Side-chain changes in a minibinder against a Flavobacterium YopX domain protein

Our target was a YopX protein domain-containing protein from Flavobacterium, or possibly one domain of it: MKYKDELVFIDNETGEKLIFNFNTWIEVIKGIIVKYTNKDSLEAEDLIMKRNFLMPETYNQVIFYSHDTEYHWAMLLVYGDNYWLNGINSDEPIDYLEWDQEYRKVNSLKEESFEFV

Our starting design was this minibinder of 74 residues: SREELQALVMAYLKRSVRRAAAGKAAIKERFPGDGEEQIEQLRALHRRTRQELAEFLAEQGLLEPSEVFPDLVQ

Predicted starting complex, target first:
Amino acid sequence: MKYKDELVFIDNETGEKLIFNFNTWIEVIKGIIVKYTNKDSLEAEDLIMKRNFLMPETYNQVIFYSHDTEYHWAMLLVYGDNYWLNGINSDEPIDYLEWDQEYRKVNSLKEESFEFV
Amino acid sequence: SREELQALVMAYLKRSVRRAAAGKAAIKERFPGDGEEQIEQLRALHRRTRQELAEFLAEQGLLEPSEVFPDLVQ
């Protein structure tokens, strides 16, 4: 998958700046699927490709990606809409923050997927 | 209208994500090198709030959570 980091967006209403690390975001979602579900790397890549996360063109499109956690997006891809109503816990696992920090570090990813400046 | 609802939800989401980022920054400033538990609690609170909004809209027959932003994601 060929996504980029350090994409810059400006909210036309407020002048506020947002930096979107799109590649980091996608790679973290992929990592979550592999770590916390029974899917392997190829299955995770297929789920992400079929979802077809479009390259955002606007600040508002980035907000839509950012309003839920990477964990929530990963669970949506694997288990579908409203997965938490069907017995799949929406709370992040106890080890998630430690795993996330290490995963980003080991894979040379950005510390944050979204940077609000 | 549906467009008006989408605009209201977008305005809400912009405020929500910025508040979450500001809260995370405040936790890091107050607890440098520590604060992971507080950050996780903040993330859980924001997630639950957004899920409750989505459930409320669905209960009212207005929008499914996945339908709130079809033009922004597709």

Let us begin with the site. The target offered a helical surface carrying Tyr59, Ile63, Phe64 and His67, along with Phe116 on a strand and acidic residues including Asp11, Glu16, Glu92 and Glu112. The binder laid its first helix across Ile63, His67 and Phe116, faced the loop around Glu92 with its second helix, and reached Gln61 and Phe64 with a loop of its own.

All structures and outcomes here were computed from modelled interfaces, and none was measured. Each trial changed the best design so far, which I will call the reference, and was compared with it.

In the first trial, the Arg43→Phe variant's predicted affinity sank far below the reference. On the binder's second helix, Arg43 had formed a salt bridge with the target's Glu92. With phenylalanine there, the binder could not be placed reliably. A plausible reading is that a nonpolar ring had neither charge nor hydrogen bond to offer this acidic loop.

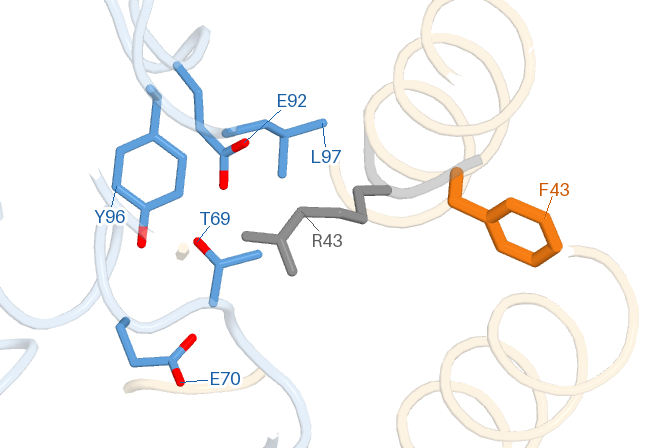
Arg43→Phe is overlaid on the reference pose, with the old side chain gray, the new one orange, and target residues including Glu92 and Leu97 blue. Throughout, dashed lines are the polar contacts of just the one model drawn; the discussion ignores those that don't recur across predictions.

With Lys14→Tyr, the binder was predicted to bind much less tightly. Lys14, on the first helix, had paired with the target's Asp11 and Glu13, hydrogen-bonded to Asn60, and rested against Tyr59 and Ile63. The variant gave no trustworthy complex. Tyrosine can pack and form hydrogen bonds, but presumably could not replace a positive charge beside those acids.

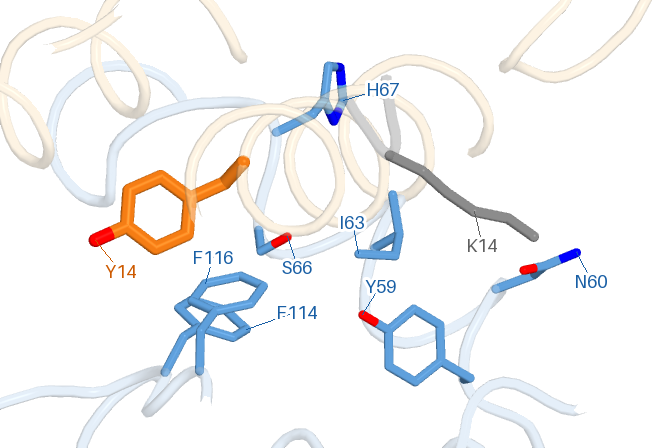
Lys14→Tyr is overlaid on the reference pose near the target's Tyr59, Asn60, Ile63 and Phe116.

The model said that Lys14→Met greatly weakened the interface. Methionine resembles lysine's long, flexible stem, which had lain against the target's Tyr59 and Ile63, yet no convincing arrangement emerged. This suggests that the stem alone was insufficient, and that the charged tip, with its bonds to Asp11, Glu13 and Asn60, mattered.

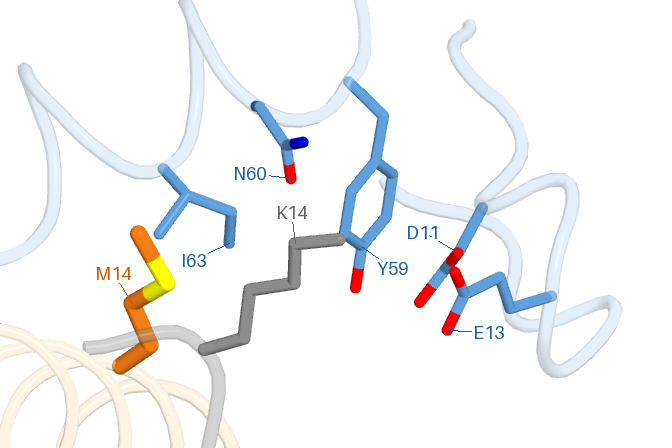
Lys14→Met is shown with the target's Asp11, Glu13, Tyr59, Asn60 and Ile63.

The Arg50→His variant's computed affinity stayed about level with the reference. From the second helix, Arg50 had leaned on the target's His67 and hydrogen-bonded to its backbone, and histidine did both as well, which probably explains the tie. Elsewhere, the binder's Arg18 gained a hydrogen bond to the backbone of the target's Val117, and its Arg43 reached the target's Leu97. The change was not kept.

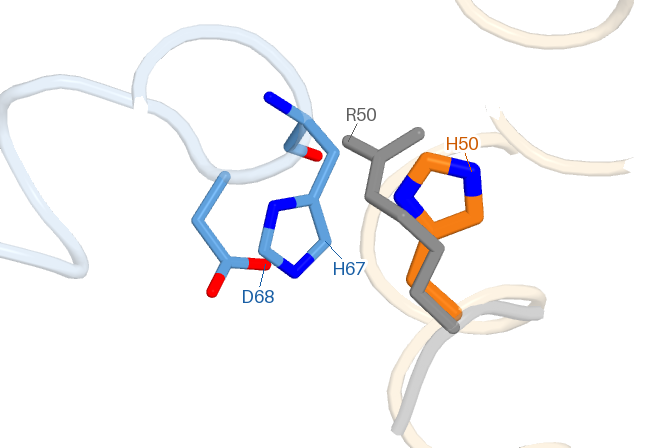
Arg50→His is shown beside the target's His67 and Asp68.

With Lys28→Arg, the modelled binder appeared to hold on about as tightly as before. Either side chain formed a salt bridge from the first helix to the target's Glu112, so the two positive groups seemed interchangeable. New contacts elsewhere, including a hydrogen bond from the binder's Gln51 to the target's Ser90, brought no clear benefit, and lysine stayed.

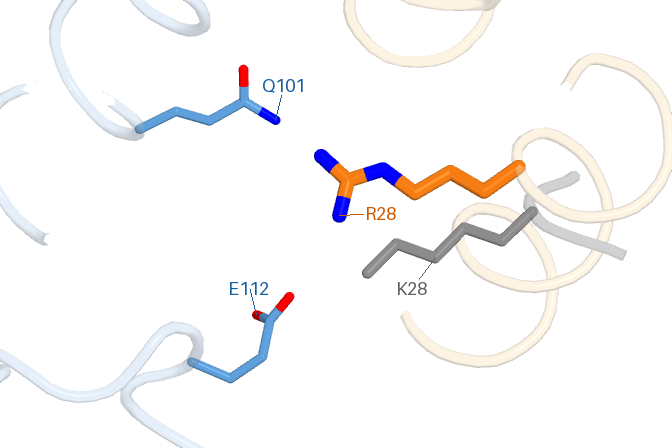
Lys28→Arg appears with the target's Gln101 and Glu112.

According to the model, Gln51→Leu left the interface about as strong. Gln51, on the second helix, had only grazed the target's His72, Trp84 and Ser90, and leucine found no lasting partner. The binder's His46 picked up a hydrogen bond to the backbone of the target's His67. There was apparently little to lose at position 51, and the reference stood.

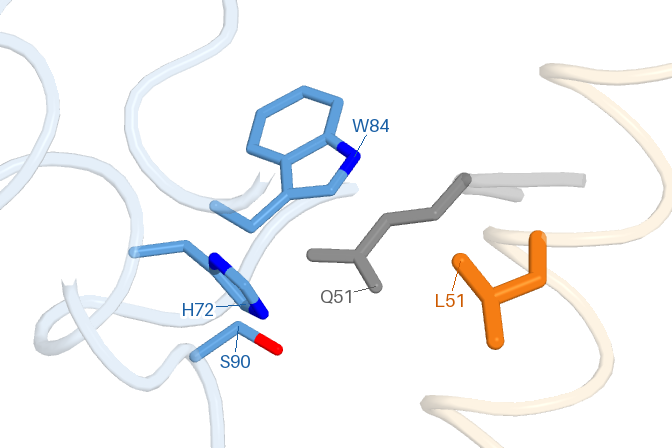
Gln51→Leu is drawn with the target's His72, Trp84 and Ser90.

The predicted affinity of the Leu13→His variant fell far below the reference. Leu13, on the first helix, had sat against the target's His67, and the variant had no dependable placement. A flat, polar ring may have been a poor substitute for leucine, since burying its nitrogens is costly unless they find hydrogen-bond partners.

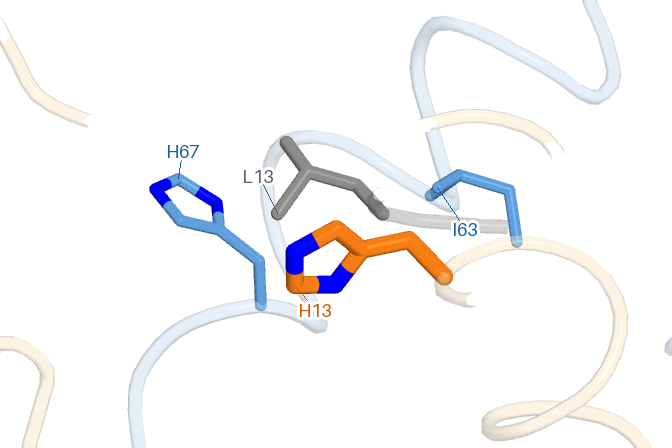
Leu13→His is shown beside the target's Ile63 and His67.

With Leu13→Thr, the binder was expected to bind less tightly, though the loss was smaller than with histidine. Its position on the target was again uncertain. Threonine is shorter than leucine, carries a hydroxyl and is less at home in a helix, and any of these could have unsettled the surface facing the target's His67.

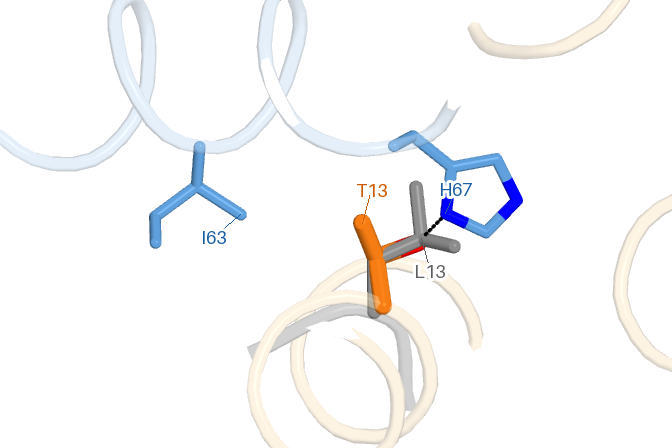
Leu13→Thr appears with the target's Ile63 and His67.

The model indicated that Leu13→Met roughly preserved the strength of the interface. Methionine gave up leucine's packing against the target's His67 and merely brushed Ile63, so that particular contact was evidently dispensable. Taken together, the substitutions suggest that position 13 needed a fairly long, nonpolar side chain comfortable in a helix. Leucine remained in the reference.

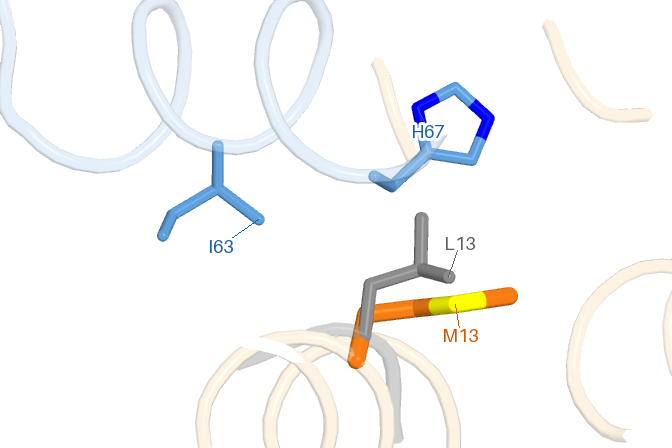
Leu13→Met is drawn near the target's Ile63 and His67.

For Glu55→Phe, predicted affinity remained close to the reference. Glu55, on the second helix, had hydrogen-bonded to the target's Trp84, whereas phenylalanine made no consistent contact. That bond was probably worth little, as often happens where water can compete for the same groups. This change was also set aside.

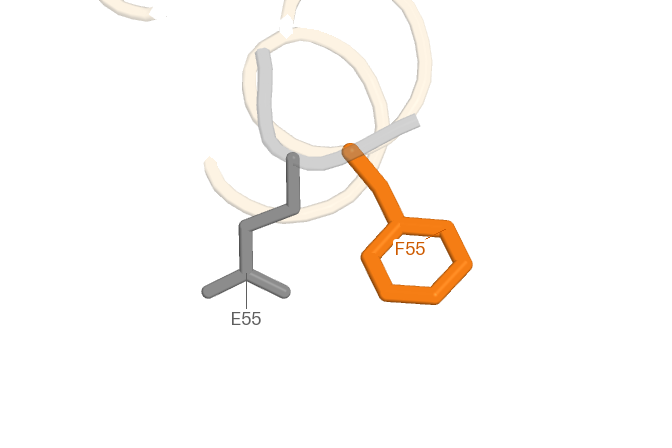
Glu55→Phe is shown with the old binder laid onto the new pose and no target residue near enough to draw.

With Arg43→His, the binder appeared in the model to bind about as tightly. A hydrogen bond to the target's Glu92 replaced the salt bridge, and the binder shifted, bringing its Arg50 against the target's Asp68 and taking its Leu72 off the target's Gln61. Set beside phenylalanine, this suggests that a ring was acceptable here if it was polar. Arginine was retained.

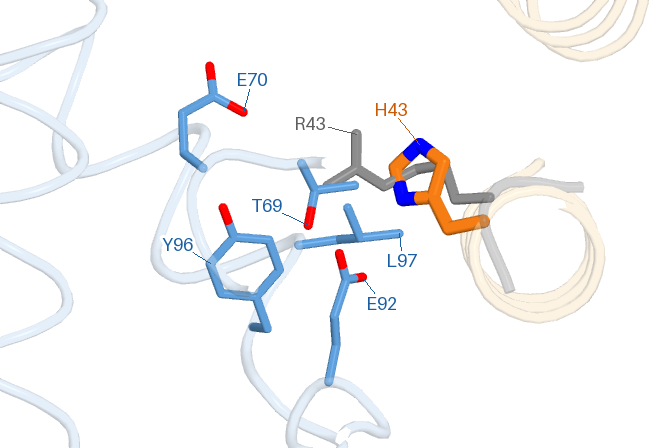
Arg43→His is shown among the target's Thr69, Glu70, Glu92, Tyr96 and Leu97.

In the model, Arg18→Ile weakened the interface severely. From the first helix, Arg18 had lain against the target's Glu16 and Phe116, formed a salt bridge with Glu16, and hydrogen-bonded to Tyr59 and the backbone of Lys17. The variant could not be positioned with any assurance. Isoleucine likely lacked both the reach and the polar head to sustain that network.

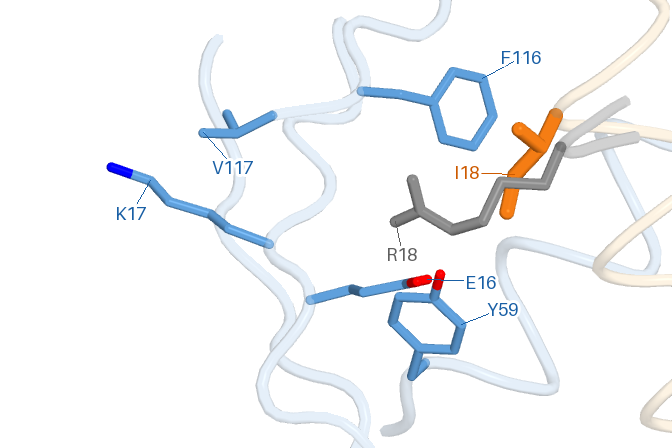
Arg18→Ile appears with the target's Glu16, Lys17, Tyr59, Phe116 and Val117.

The Arg47→Phe variant's computed affinity dropped far beneath the reference. Arg47, on the second helix, had hydrogen-bonded to the backbone of the target's Ser90 and paired with Asp91. Phenylalanine can form neither bond, and no reliable complex resulted. As at position 43, I would infer that this target loop preferred a polar partner.

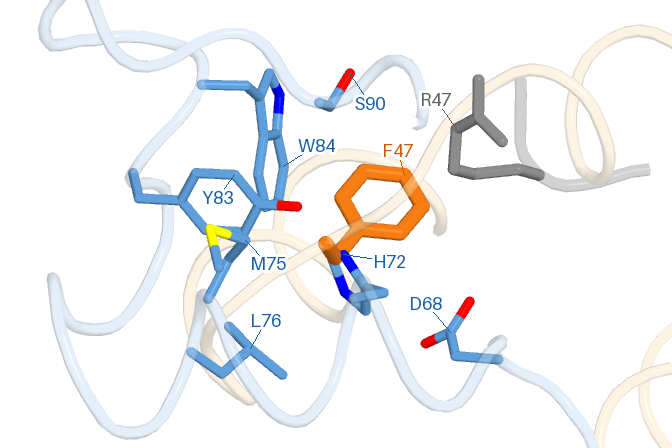
Arg47→Phe is overlaid on the reference pose near target residues including Asp68, His72, Trp84 and Ser90.

With Leu72→His, the binder was predicted to hold the target less tightly. Leu72, in the loop near the binder's end, had rested on the target's Gln61. The variant's placement was too doubtful for its contacts to be read, but a more polar side chain may have anchored that loop less well. The starting design was still the reference.

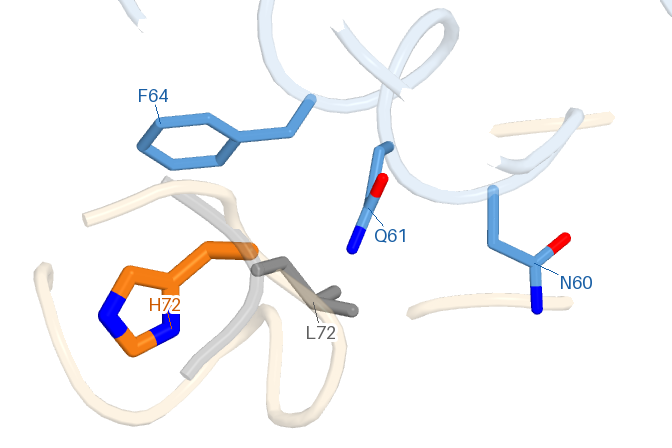
Leu72→His is drawn with the target's Asn60, Gln61 and Phe64.

The model said that Gln38→Met greatly strengthened the interface, and this variant became the reference. Gln38, on the second helix, had no stable contact with the target, while methionine lightly touched the target's Leu97 and Gln101. The binder's Leu42 also settled against Leu97, and its Leu72 gained a backbone hydrogen bond to the target's Arg51. Methionine's own slight contacts hardly explain so large a gain. Perhaps a nonpolar residue one helical turn from Leu42 helped seat that stretch of the binder.

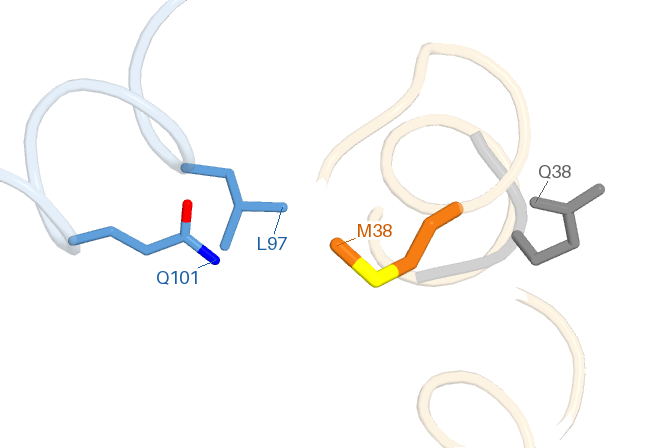
Gln38→Met is shown near the target's Leu97 and Gln101, with the old binder laid onto the new pose.

The Met38→Phe variant's predicted affinity rose above this new reference, which it then replaced. Phenylalanine only skimmed the target's Gln101, losing methionine's light touch on Leu97. Meanwhile the binder's His46 and Arg50 came against the target's Glu92 and Asp68, respectively, and its Lys28 lost the salt bridge to the target's Glu112. The local contacts again leave the gain unexplained, although the second helix may have sat better as a whole.

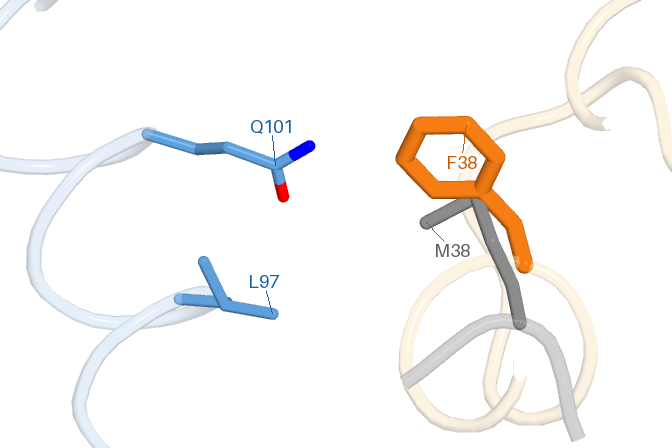
Met38→Phe appears beside the target's Leu97 and Gln101.

With Arg43→Val, the binder was expected to bind far less tightly. In the reference carrying Phe38, Arg43 lay along the target's Ile94 and Leu97, and with valine no credible complex formed. Valine may have been too short to reach them, and it suits helices poorly. Since phenylalanine had also fared badly in the starting design while histidine was tolerated, this position seemed to need both reach and polarity.

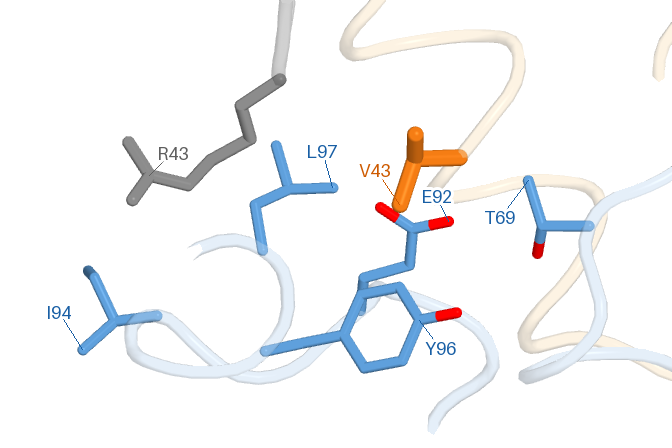
Arg43→Val is overlaid on the reference pose near target residues including Glu92, Ile94 and Leu97.

By the model's account, Ile39→Gln left the strength of the interface much the same. Ile39, on the second helix, had contacted the target's Leu97 and Glu98, and glutamine kept only Leu97. The binder's Val17 gained packing with the target's Ile63 and Phe114, and its Asp34 hydrogen-bonded to the target's Gln101. However, its Lys28 parted from the target's Glu111, and its Arg50 from the target's Asp68 and His72. Gains and losses may have cancelled, and isoleucine stayed.

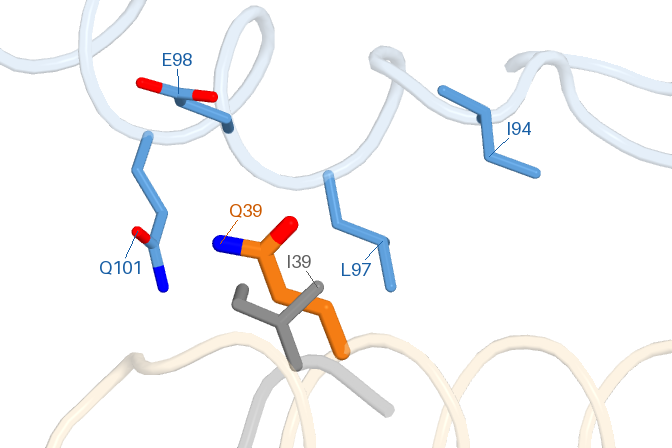
Ile39→Gln is drawn with the target's Ile94, Leu97, Glu98 and Gln101.

For Leu72→Gly, predicted affinity sank far below the reference. Leu72 had been nestled against the target's Gln61 and Phe64, with a backbone hydrogen bond to Arg51, and the variant found no well-defined placement. Glycine removes the side chain and makes a backbone more flexible, so it probably loosened the loop. Together with histidine, it pointed to a need for nonpolar bulk here, and leucine was kept.

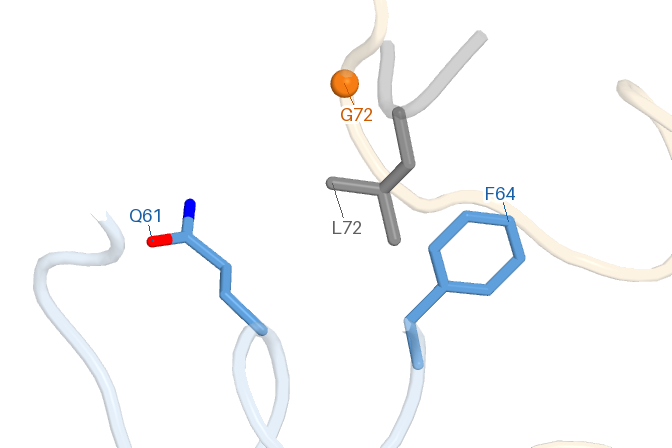
Leu72→Gly is shown beside the target's Gln61 and Phe64.

The best design overall therefore differed from the start only by Gln38→Phe, reached by way of methionine. It was predicted to bind far better than the starting design, and its interface was modelled with confidence.

Here is its sequence: SREELQALVMAYLKRSVRRAAAGKAAIKERFPGDGEEFIEQLRALHRRTRQELAEFLAEQGLLEPSEVFPDLVQ

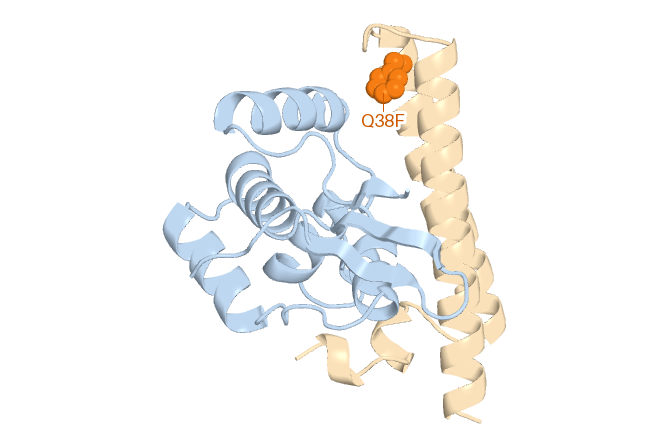
The whole final complex is shown with the target pale blue, the binder pale orange, and the side chain from Gln38→Phe as orange spheres.

So what did this target want from a binder? On the first helix, the predictions favored long, positive side chains at 14 and 18, pairing with the target's Asp11 and Glu16 while lying against Tyr59, Ile63 and Phe116. They favored leucine or methionine at binder position 13, and leucine at 72 to hold the loop against the target's Gln61 and Phe64.

On the second helix, they favored a large nonpolar residue at 38, with phenylalanine ahead of methionine, despite little direct contact. Position 43 suited arginine or, in the starting design, histidine. Arginine was also much preferred to phenylalanine at 47, although it was not among the final design's contacts. Binder positions 28, 39, 50, 51 and 55 each tolerated the change tried there without clear benefit.

The predictions argued against trading the binder's Lys14, Arg18, Arg43 or Arg47 for largely hydrophobic residues, and against putting small or polar residues at 13 or 72. They favored keeping those positions intact and adding nonpolar bulk at the edge of the interface, near the target's Leu97 and Gln101.